Target, a CheW-like domain-containing protein from Ammoniphilus: MEQTQSVELDQELLKIVTFQVNDEEYGTNISLVNSIEKIMEITRVPNVSEYIVGVMNLRGNVIPIVDLRKRFGLPAKEFDDETRIIVLQLKEIEVGIVVDSCSSVVDINKGDIEPPPTVSGDVDTSFILGAVKIDRRLIILLDMEETIKNV

Starting nanobody binder, numbered sequentially along the chain: QVQLQESGGGLVAAGGSLRLSCAASGNISNIVVMGWYRQAPGKERELVASILTVLLVHYADSVKGRFTISRDNAKNTVYLAMASLKPEDTAVYYCAAVKVRFDSNGNLLRDPYIYWGQGTQVTVSS

Predicted starting complex, target first:
């Protein structure tokens, strides 16, 4: 109930990068983001999961590229001027995710994170850390490791 | 110019386990995917498992939960741990490696190369 010991409240702020997939807004911890790139040439590789687009050369590093629409079981979308690749550092793994667009960087309070809502497509609730409302926007927070991981 | 050597096959009783290994040698730079295929008598060769990174693995539905692929980049070796083996897993298992190439400007060339091992027999008795 009430914190009677401390004059200062514990505040756990989280800075997130937000992005759009199929008109829904998602977010991930900015600490995981190495860079955000425009679409560049991606080389297909055979016999990988269907949501793997291929690999790309980013400044001398060959990194795998995941199509989030396909990962979520959503209809394919042709890449356009708004399409972005968010390059993530997940421990020792560097991976790019294709998103429809990148929206913003926002600060949230971890205490404002609510249980996950129903989302469109085949988004497994195990991918979702929760949701937060900011400025009348609903942002669905993703566990990127679980989202990328193939079982 | 890439040589793949499989090991670890053999005869095992149903419910048993085996661990396959595949070591890559030669011109191994830019191998981006390693994996295992199998071919049972009278059937087409099929993908069993593949790995790009520890998080980006793929399994055939028939082996999910029973097989685990892993890769040791320092040794250029891929492993397939097979548990709860069934007679239907009987096949020749082939290691495969996918290699990408760059042109002199650093652009990825089209059509990655696929290299194959000679295969190792796995036989699961009832």

All structures and effects described here are computed, not measured by experiment.

## Variant 1: position 52

We begin with proline in place of the binder's Leu52, a CDR2 residue resting against target Pro64. Assuming the binder acquires this substitution, the predicted complex is far less stable. No reliable binding arrangement emerges. Proline restricts the backbone and lacks an amide hydrogen, so it may distort CDR2.

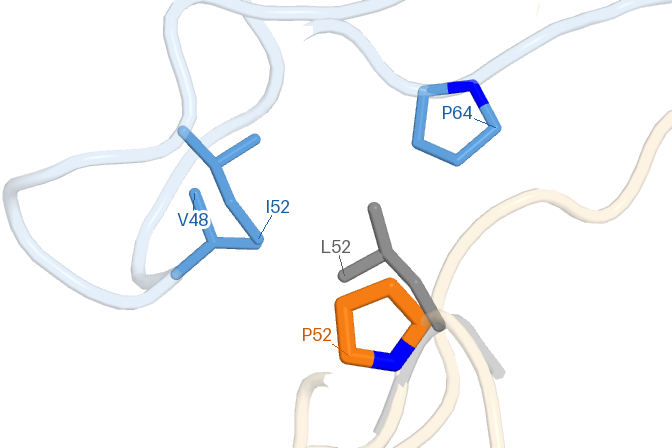
Proline in place of Leu52 near target Val48, Ile52 and Pro64, with the old side chain gray, the new orange and the target blue. In every panel, a dashed line is a polar contact in that particular model; the text goes by what most predictions agree on, which may be fewer bonds.

## Variant 2: positions 53 and 56

CDR2 takes isoleucine in place of Thr53 and tryptophan in place of Leu56. Thr53 touches target Ile93, while Leu56 nestles among target Ile52, Pro64 and Ile148. What the pair does, basically, is sharply reduce predicted binding. The binder finds no convincing placement. Tryptophan may overfill that hydrophobic site, although neither substitution is tested alone.

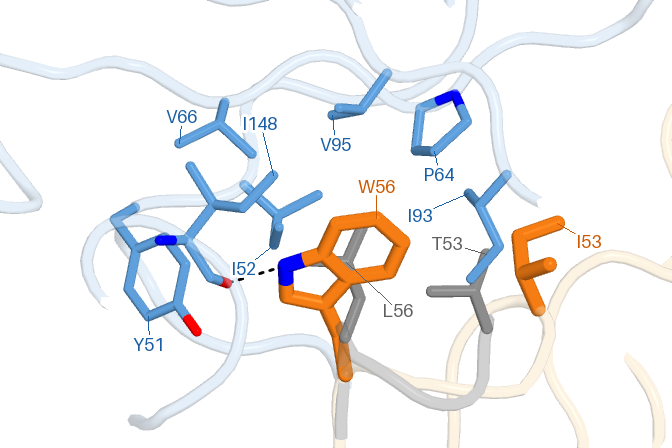
Isoleucine in place of Thr53 and tryptophan in place of Leu56, near target Ile52, Pro64, Ile93 and Ile148.

## Variant 3: positions 102 and 109

CDR3 takes aspartate in place of Phe102, which lies against target Asn57 and Val62, and tyrosine in place of Leu109, which grazes target Thr43. Compared with the running best, this variant is predicted to roughly preserve affinity. Asp102 makes no lasting contact, and Tyr109 still only grazes Thr43. The phenylalanine's packing appears dispensable here.

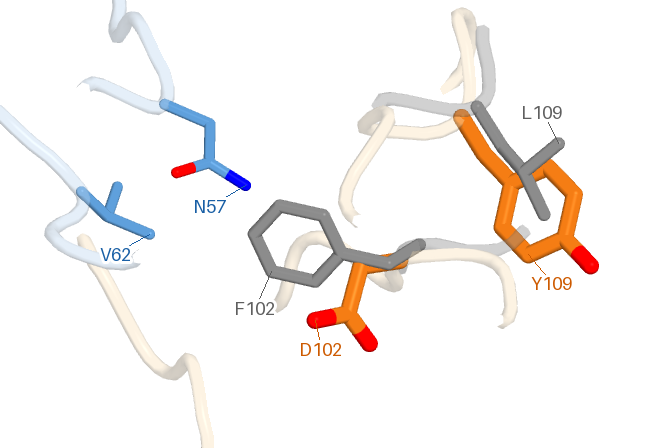
Aspartate in place of Phe102 and tyrosine in place of Leu109, with target Asn57 and Val62.

## Variant 4: positions 28 and 57

Next come threonine in place of Ile28, a CDR1 residue without steady target contact, and isoleucine in place of Val57, whose CDR2 backbone hydrogen-bonds to target Asn150. The predicted consequence for complex formation is little difference. Thr28 stays uninvolved, and Ile57 keeps the bond, presumably because it needs no particular side chain.

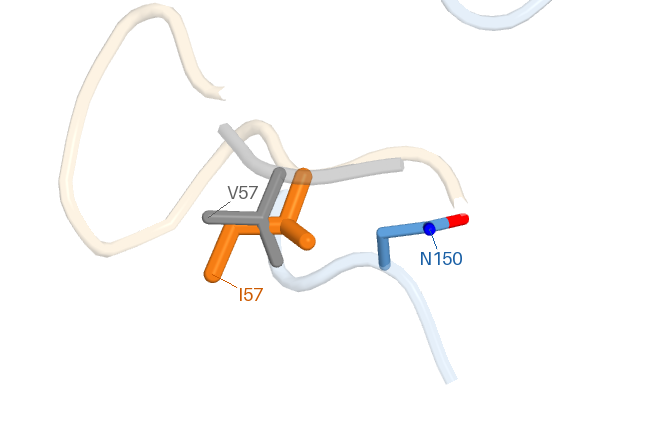
Isoleucine in place of Val57, with target Asn150.

## Variant 5: position 102

Consider tyrosine in place of Phe102, the ring against target Asn57 and Val62. This substitution is expected to strengthen the complex, and the variant becomes the running best.

Tyr102 retains the packing and hydrogen-bonds to target Thr43. Binder Val32 and Val100 reach target Val55, while some hydrophobic contacts elsewhere lapse. A ring with a hydroxyl probably suits this partly polar surface.

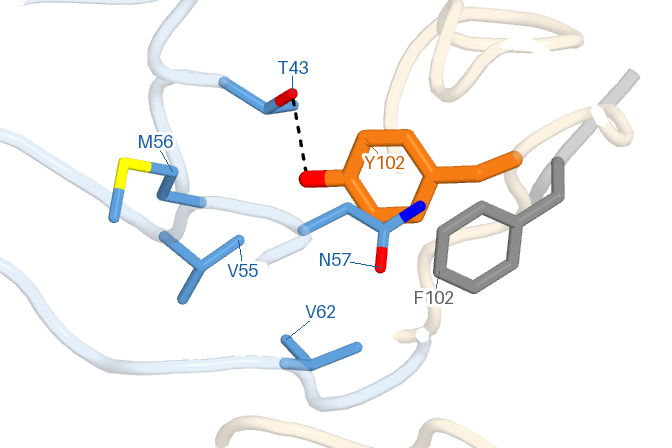
Tyrosine in place of Phe102, with target Thr43, Asn57 and Val62.

## Variant 6: positions 50 and 52

CDR2 takes arginine in place of Ser50, which touches target Asn47 and hydrogen-bonds to its backbone, and isoleucine in place of Leu52, the neighbor of target Pro64. Together they likely make a much looser binder than the running best. No dependable complex is modelled. Arginine may not fit serine's space, or isoleucine's branching may disturb the loop.

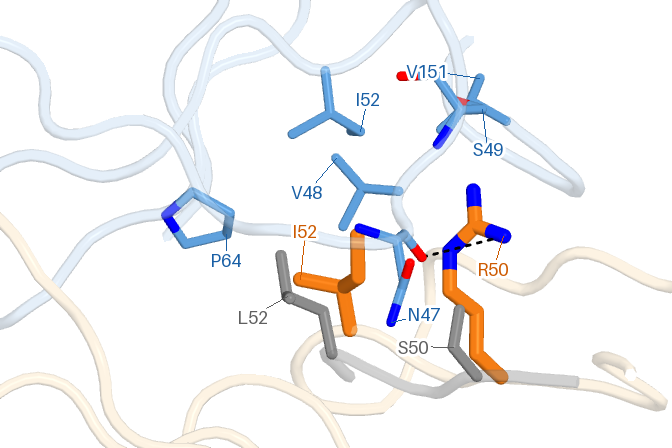
Arginine in place of Ser50 and isoleucine in place of Leu52, near target Asn47, Val48 and Pro64.

## Variant 7: position 108

Now take isoleucine in place of Leu108, which sits in CDR3 against target Thr43. With this substitution, the modelled complex is about as stable as before. Ile108 touches the same threonine, suggesting that either hydrophobic shape serves.

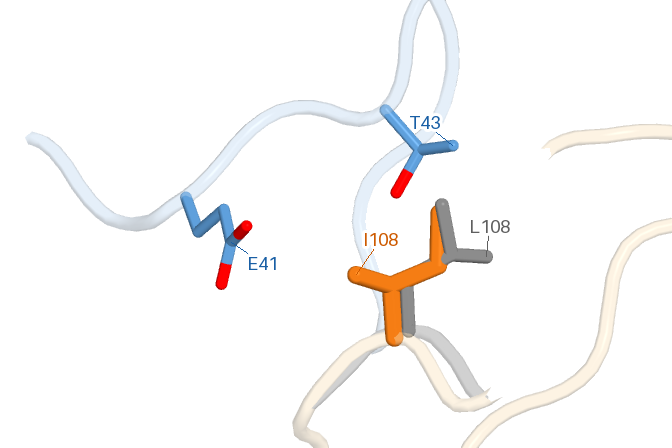
Isoleucine in place of Leu108, with target Glu41 and Thr43.

## Variant 8: position 55

This variant has valine in place of Leu55. The CDR2 leucine contacts target Leu90, Ile93, Glu145 and Lys149, and shares a backbone hydrogen bond with target Asn150. The effect is to reduce predicted binding.

Val55 retains only Ile93. Nearby, binder Leu56 loses target Ile52 and binder His58 loses its bond to target Ser49, despite some new packing elsewhere. Valine's shorter, branched shape may unsettle the loop.

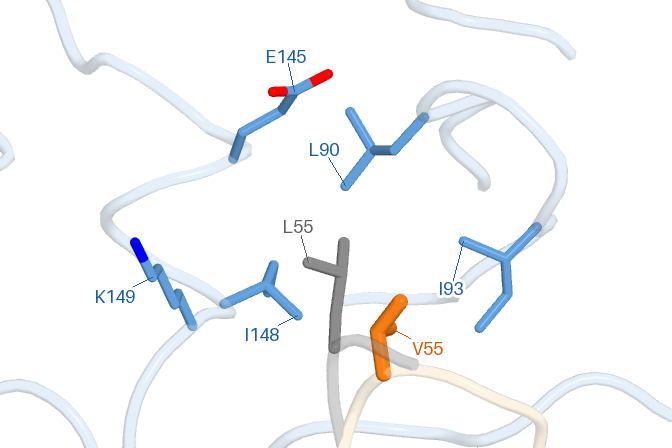
Valine in place of Leu55, with target Leu90, Ile93, Glu145 and Lys149.

## Variant 9: position 32

In CDR1 we have glycine in place of Val32, which touches target Val55. Against the running best, this is predicted to reduce affinity greatly. No trustworthy binding mode remains. Glycine removes a hydrophobic side chain and adds flexibility, so the loop may lose its shape along with the contact.

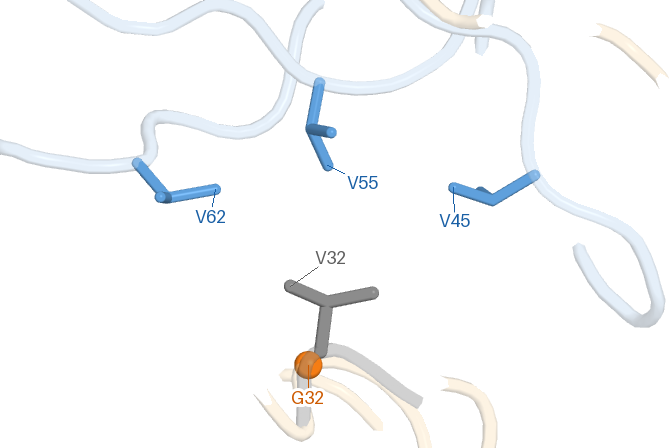
Glycine in place of Val32, overlaid on the earlier design's pose, with target Val45, Val55 and Val62.

## Variant 10: position 30

Also in CDR1 is tyrosine in place of Asn30, which brushes target Val62. The computed consequence for the complex is essentially none. Tyr30 settles against Val62, but binder Val100 leaves target Val55, so the changes may cancel.

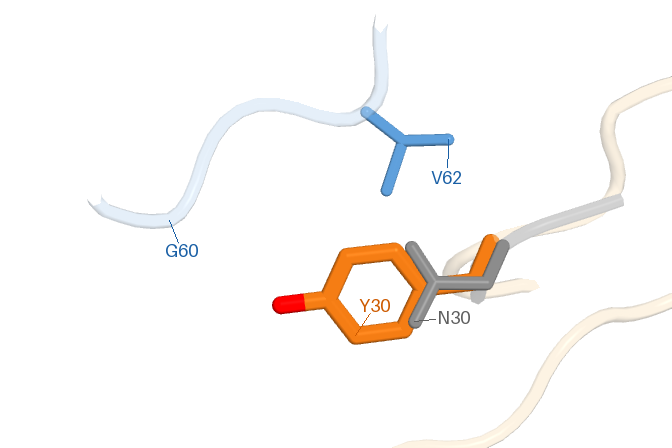
Tyrosine in place of Asn30, with target Gly60 and Val62.

## Variant 11: positions 58 and 110

Here we combine leucine in place of His58, a CDR2 residue hydrogen-bonded to target Ser49, with proline in place of Arg110, a CDR3 residue lacking stable target contact. The pair is expected to strengthen the complex, and both join the running best.

Leu58 lies against target Val48 and Ser49, and Pro110 skims target Thr43. Binder Leu108 gains target Val55 and Met56, and the binder's Gly106 backbone bonds to target Asn57. Meanwhile Tyr102 loses its Thr43 bond, and Val32 and Val100 leave Val55. Hydrophobic packing or a stiffer CDR3 could be responsible.

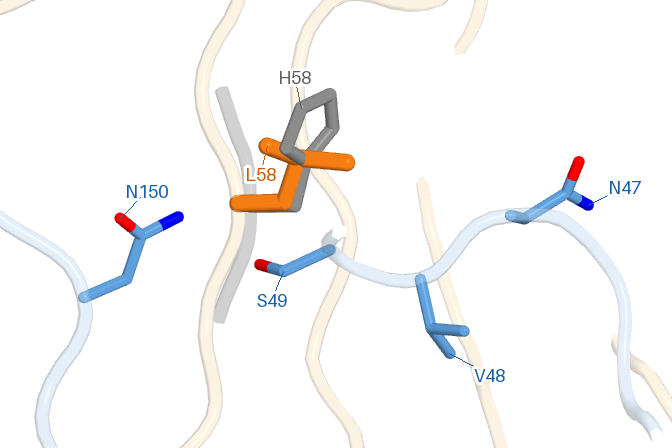
Leucine in place of His58, with target Asn47, Val48 and Ser49.

## Variant 12: positions 55 and 58

Take serine in place of Leu55, which contacts target Leu90, Ile93, Glu145 and Lys149, and arginine in place of Leu58, which contacts target Val48 and Ser49. The binder is likely neither tighter nor looser than the running best.

Ser55 only brushes target Glu92 and Ile93. Arg58 keeps leucine's contacts and hydrogen-bonds to the Val48 backbone, perhaps offsetting the lost packing.

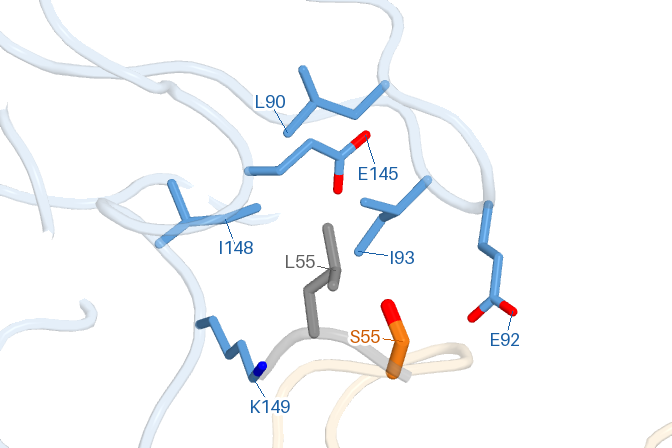
Serine in place of Leu55, with target Leu90, Glu92, Ile93 and Lys149.

## Variant 13: position 57

Isoleucine in place of Val57 now comes alone, where the binder's backbone bonds to target Asn150. Assuming this substitution, predicted stability stays much the same. The bond persists, and the extra carbon finds no new partner.

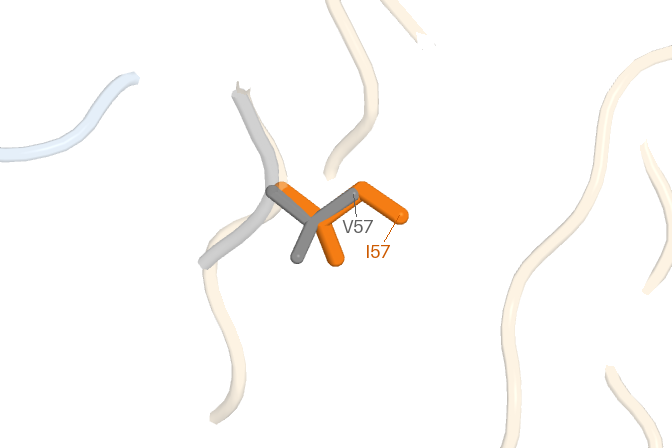
Isoleucine in place of Val57, with no target residue close enough to draw.

## Variant 14: position 57

At the same site beside target Asn150 comes phenylalanine in place of Val57. Basically, it leaves predicted binding as it was. Phe57 keeps the backbone bond, adds another to target Ser49, and leans on Asn150. These added contacts do not explain the unchanged result.

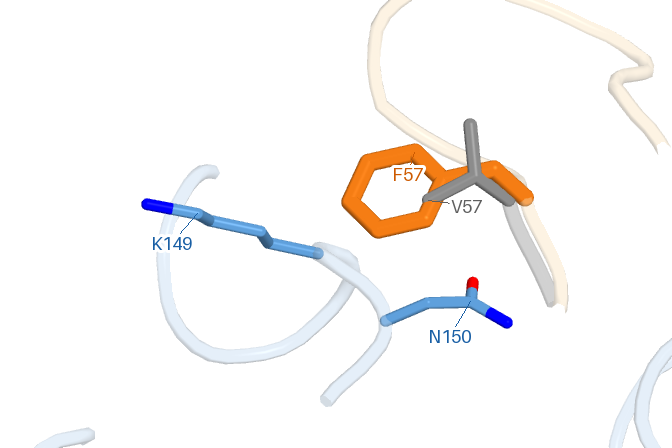
Phenylalanine in place of Val57, with target Lys149 and Asn150.

## Variant 15: positions 53 and 55

This variant carries methionine in place of Thr53, which touches target Ile93, and glutamate in place of Leu55, which spans target Leu90, Ile93, Glu145 and Lys149. It is predicted to retain about the affinity of the running best.

Met53 spreads across target Val62, Ile63, Pro64 and Ile93. Glu55 keeps only Ile93 and brings negative charge near Glu145. Methionine's wider packing may balance those costs.

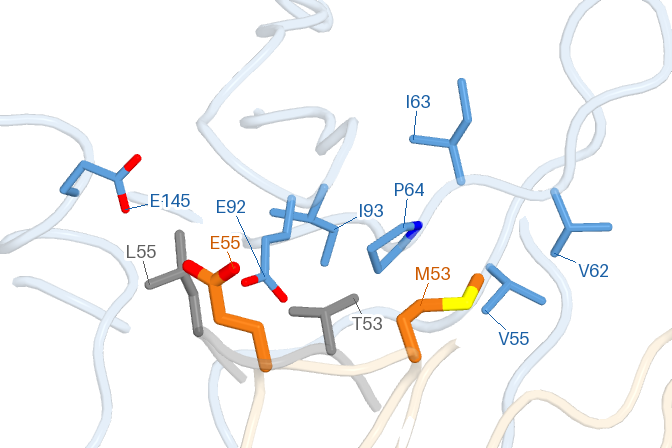
Methionine in place of Thr53 and glutamate in place of Leu55, with target Val62, Pro64, Ile93 and Glu145.

## Variant 16: positions 53 and 112

Next are asparagine in place of Thr53, beside target Ile93, and valine in place of Pro112, which rests in CDR3 against target Val45. The predicted consequence for complex formation is a gain, and both enter the running best.

Asn53 keeps Ile93, while Val112 meets target Pro46. Binder Val33 regains Val45, Leu52 trades target Pro64 for Val48, and the Leu109 backbone bonds to target Thr43. Removing proline may let CDR3 settle closer, but the contributions are not separated.

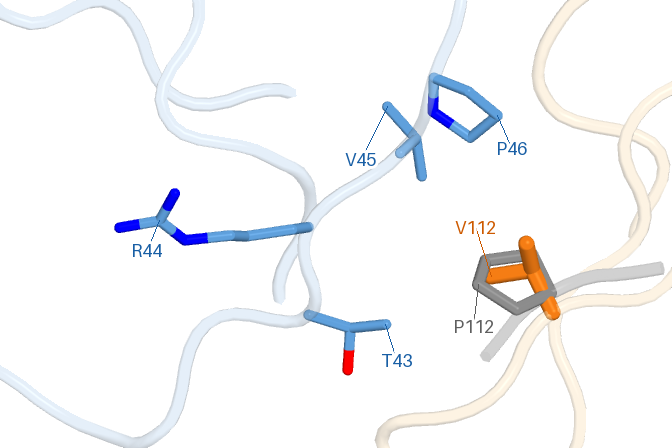
Valine in place of Pro112, with target Thr43, Val45 and Pro46.

## Variant 17: positions 57 and 109

We pair isoleucine in place of Val57 with glycine in place of Leu109. The old residues hydrogen-bond through their backbones to target Asn150 and Thr43, respectively. The pair is expected to strengthen the complex, and both are kept.

Both bonds survive. Binder Tyr102 now hydrogen-bonds to target Asn57 as Gly106 lets go, and Leu55 loses target Glu145. Since Ile57 made little difference earlier, glycine's flexibility is a plausible cause, though it is never tested alone.

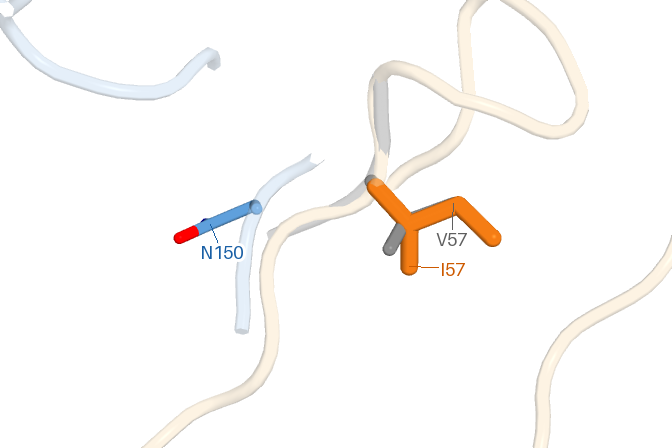
Isoleucine in place of Val57, with target Asn150.

## What this target wants

Variant 17 is the overall best, carrying Asn53, Ile57, Leu58, Tyr102, Gly109, Pro110 and Val112. It has a confidently modelled interface and is predicted to bind far better than the start.

Its sequence: QVQLQESGGGLVAAGGSLRLSCAASGNISNIVVMGWYRQAPGKERELVASILNVLLILYADSVKGRFTISRDNAKNTVYLAMASLKPEDTAVYYCAAVKVRYDSNGNLGPDVYIYWGQGTQVTVSS

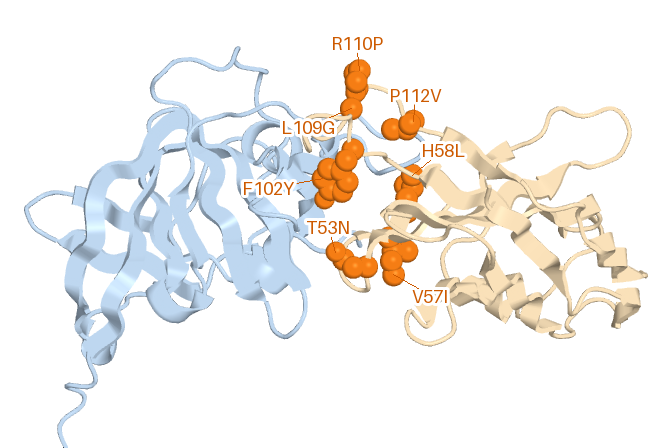
The final complex, with the target pale blue, the binder pale orange and side chains differing from the start as orange spheres.

The predictions favor medium-sized hydrophobic side chains across much of the binder's interface. In CDR2, Leu56 sits among target Ile52, Pro64 and Ile148, Leu55 covers target Leu90 and Ile93, and Leu52 and Leu58 meet target Val48. In CDR1, Val32 and Val33 cover target Val55, Val45 and Val48. In CDR3, Val98, Val112 and Ile114 gather around target Pro46, while Leu108 spans target Thr43, Val55 and Val62.

Polar contacts complete the modelled fit. Binder Tyr37 and Ser50 hydrogen-bond to target Asn47, and Tyr102 to target Asn57 and the Gly60 backbone. Binder positions 55 and 57 hold target Asn150, and position 109 holds target Thr43, all through the backbone, and the side chains at 57 and 109 can vary.

The predictions argue against proline at binder position 52, glycine at 32 and valine at 55. They also disfavor Arg50 with Ile52, and Ile53 with Trp56, where added bulk is the suspected but unproven cause.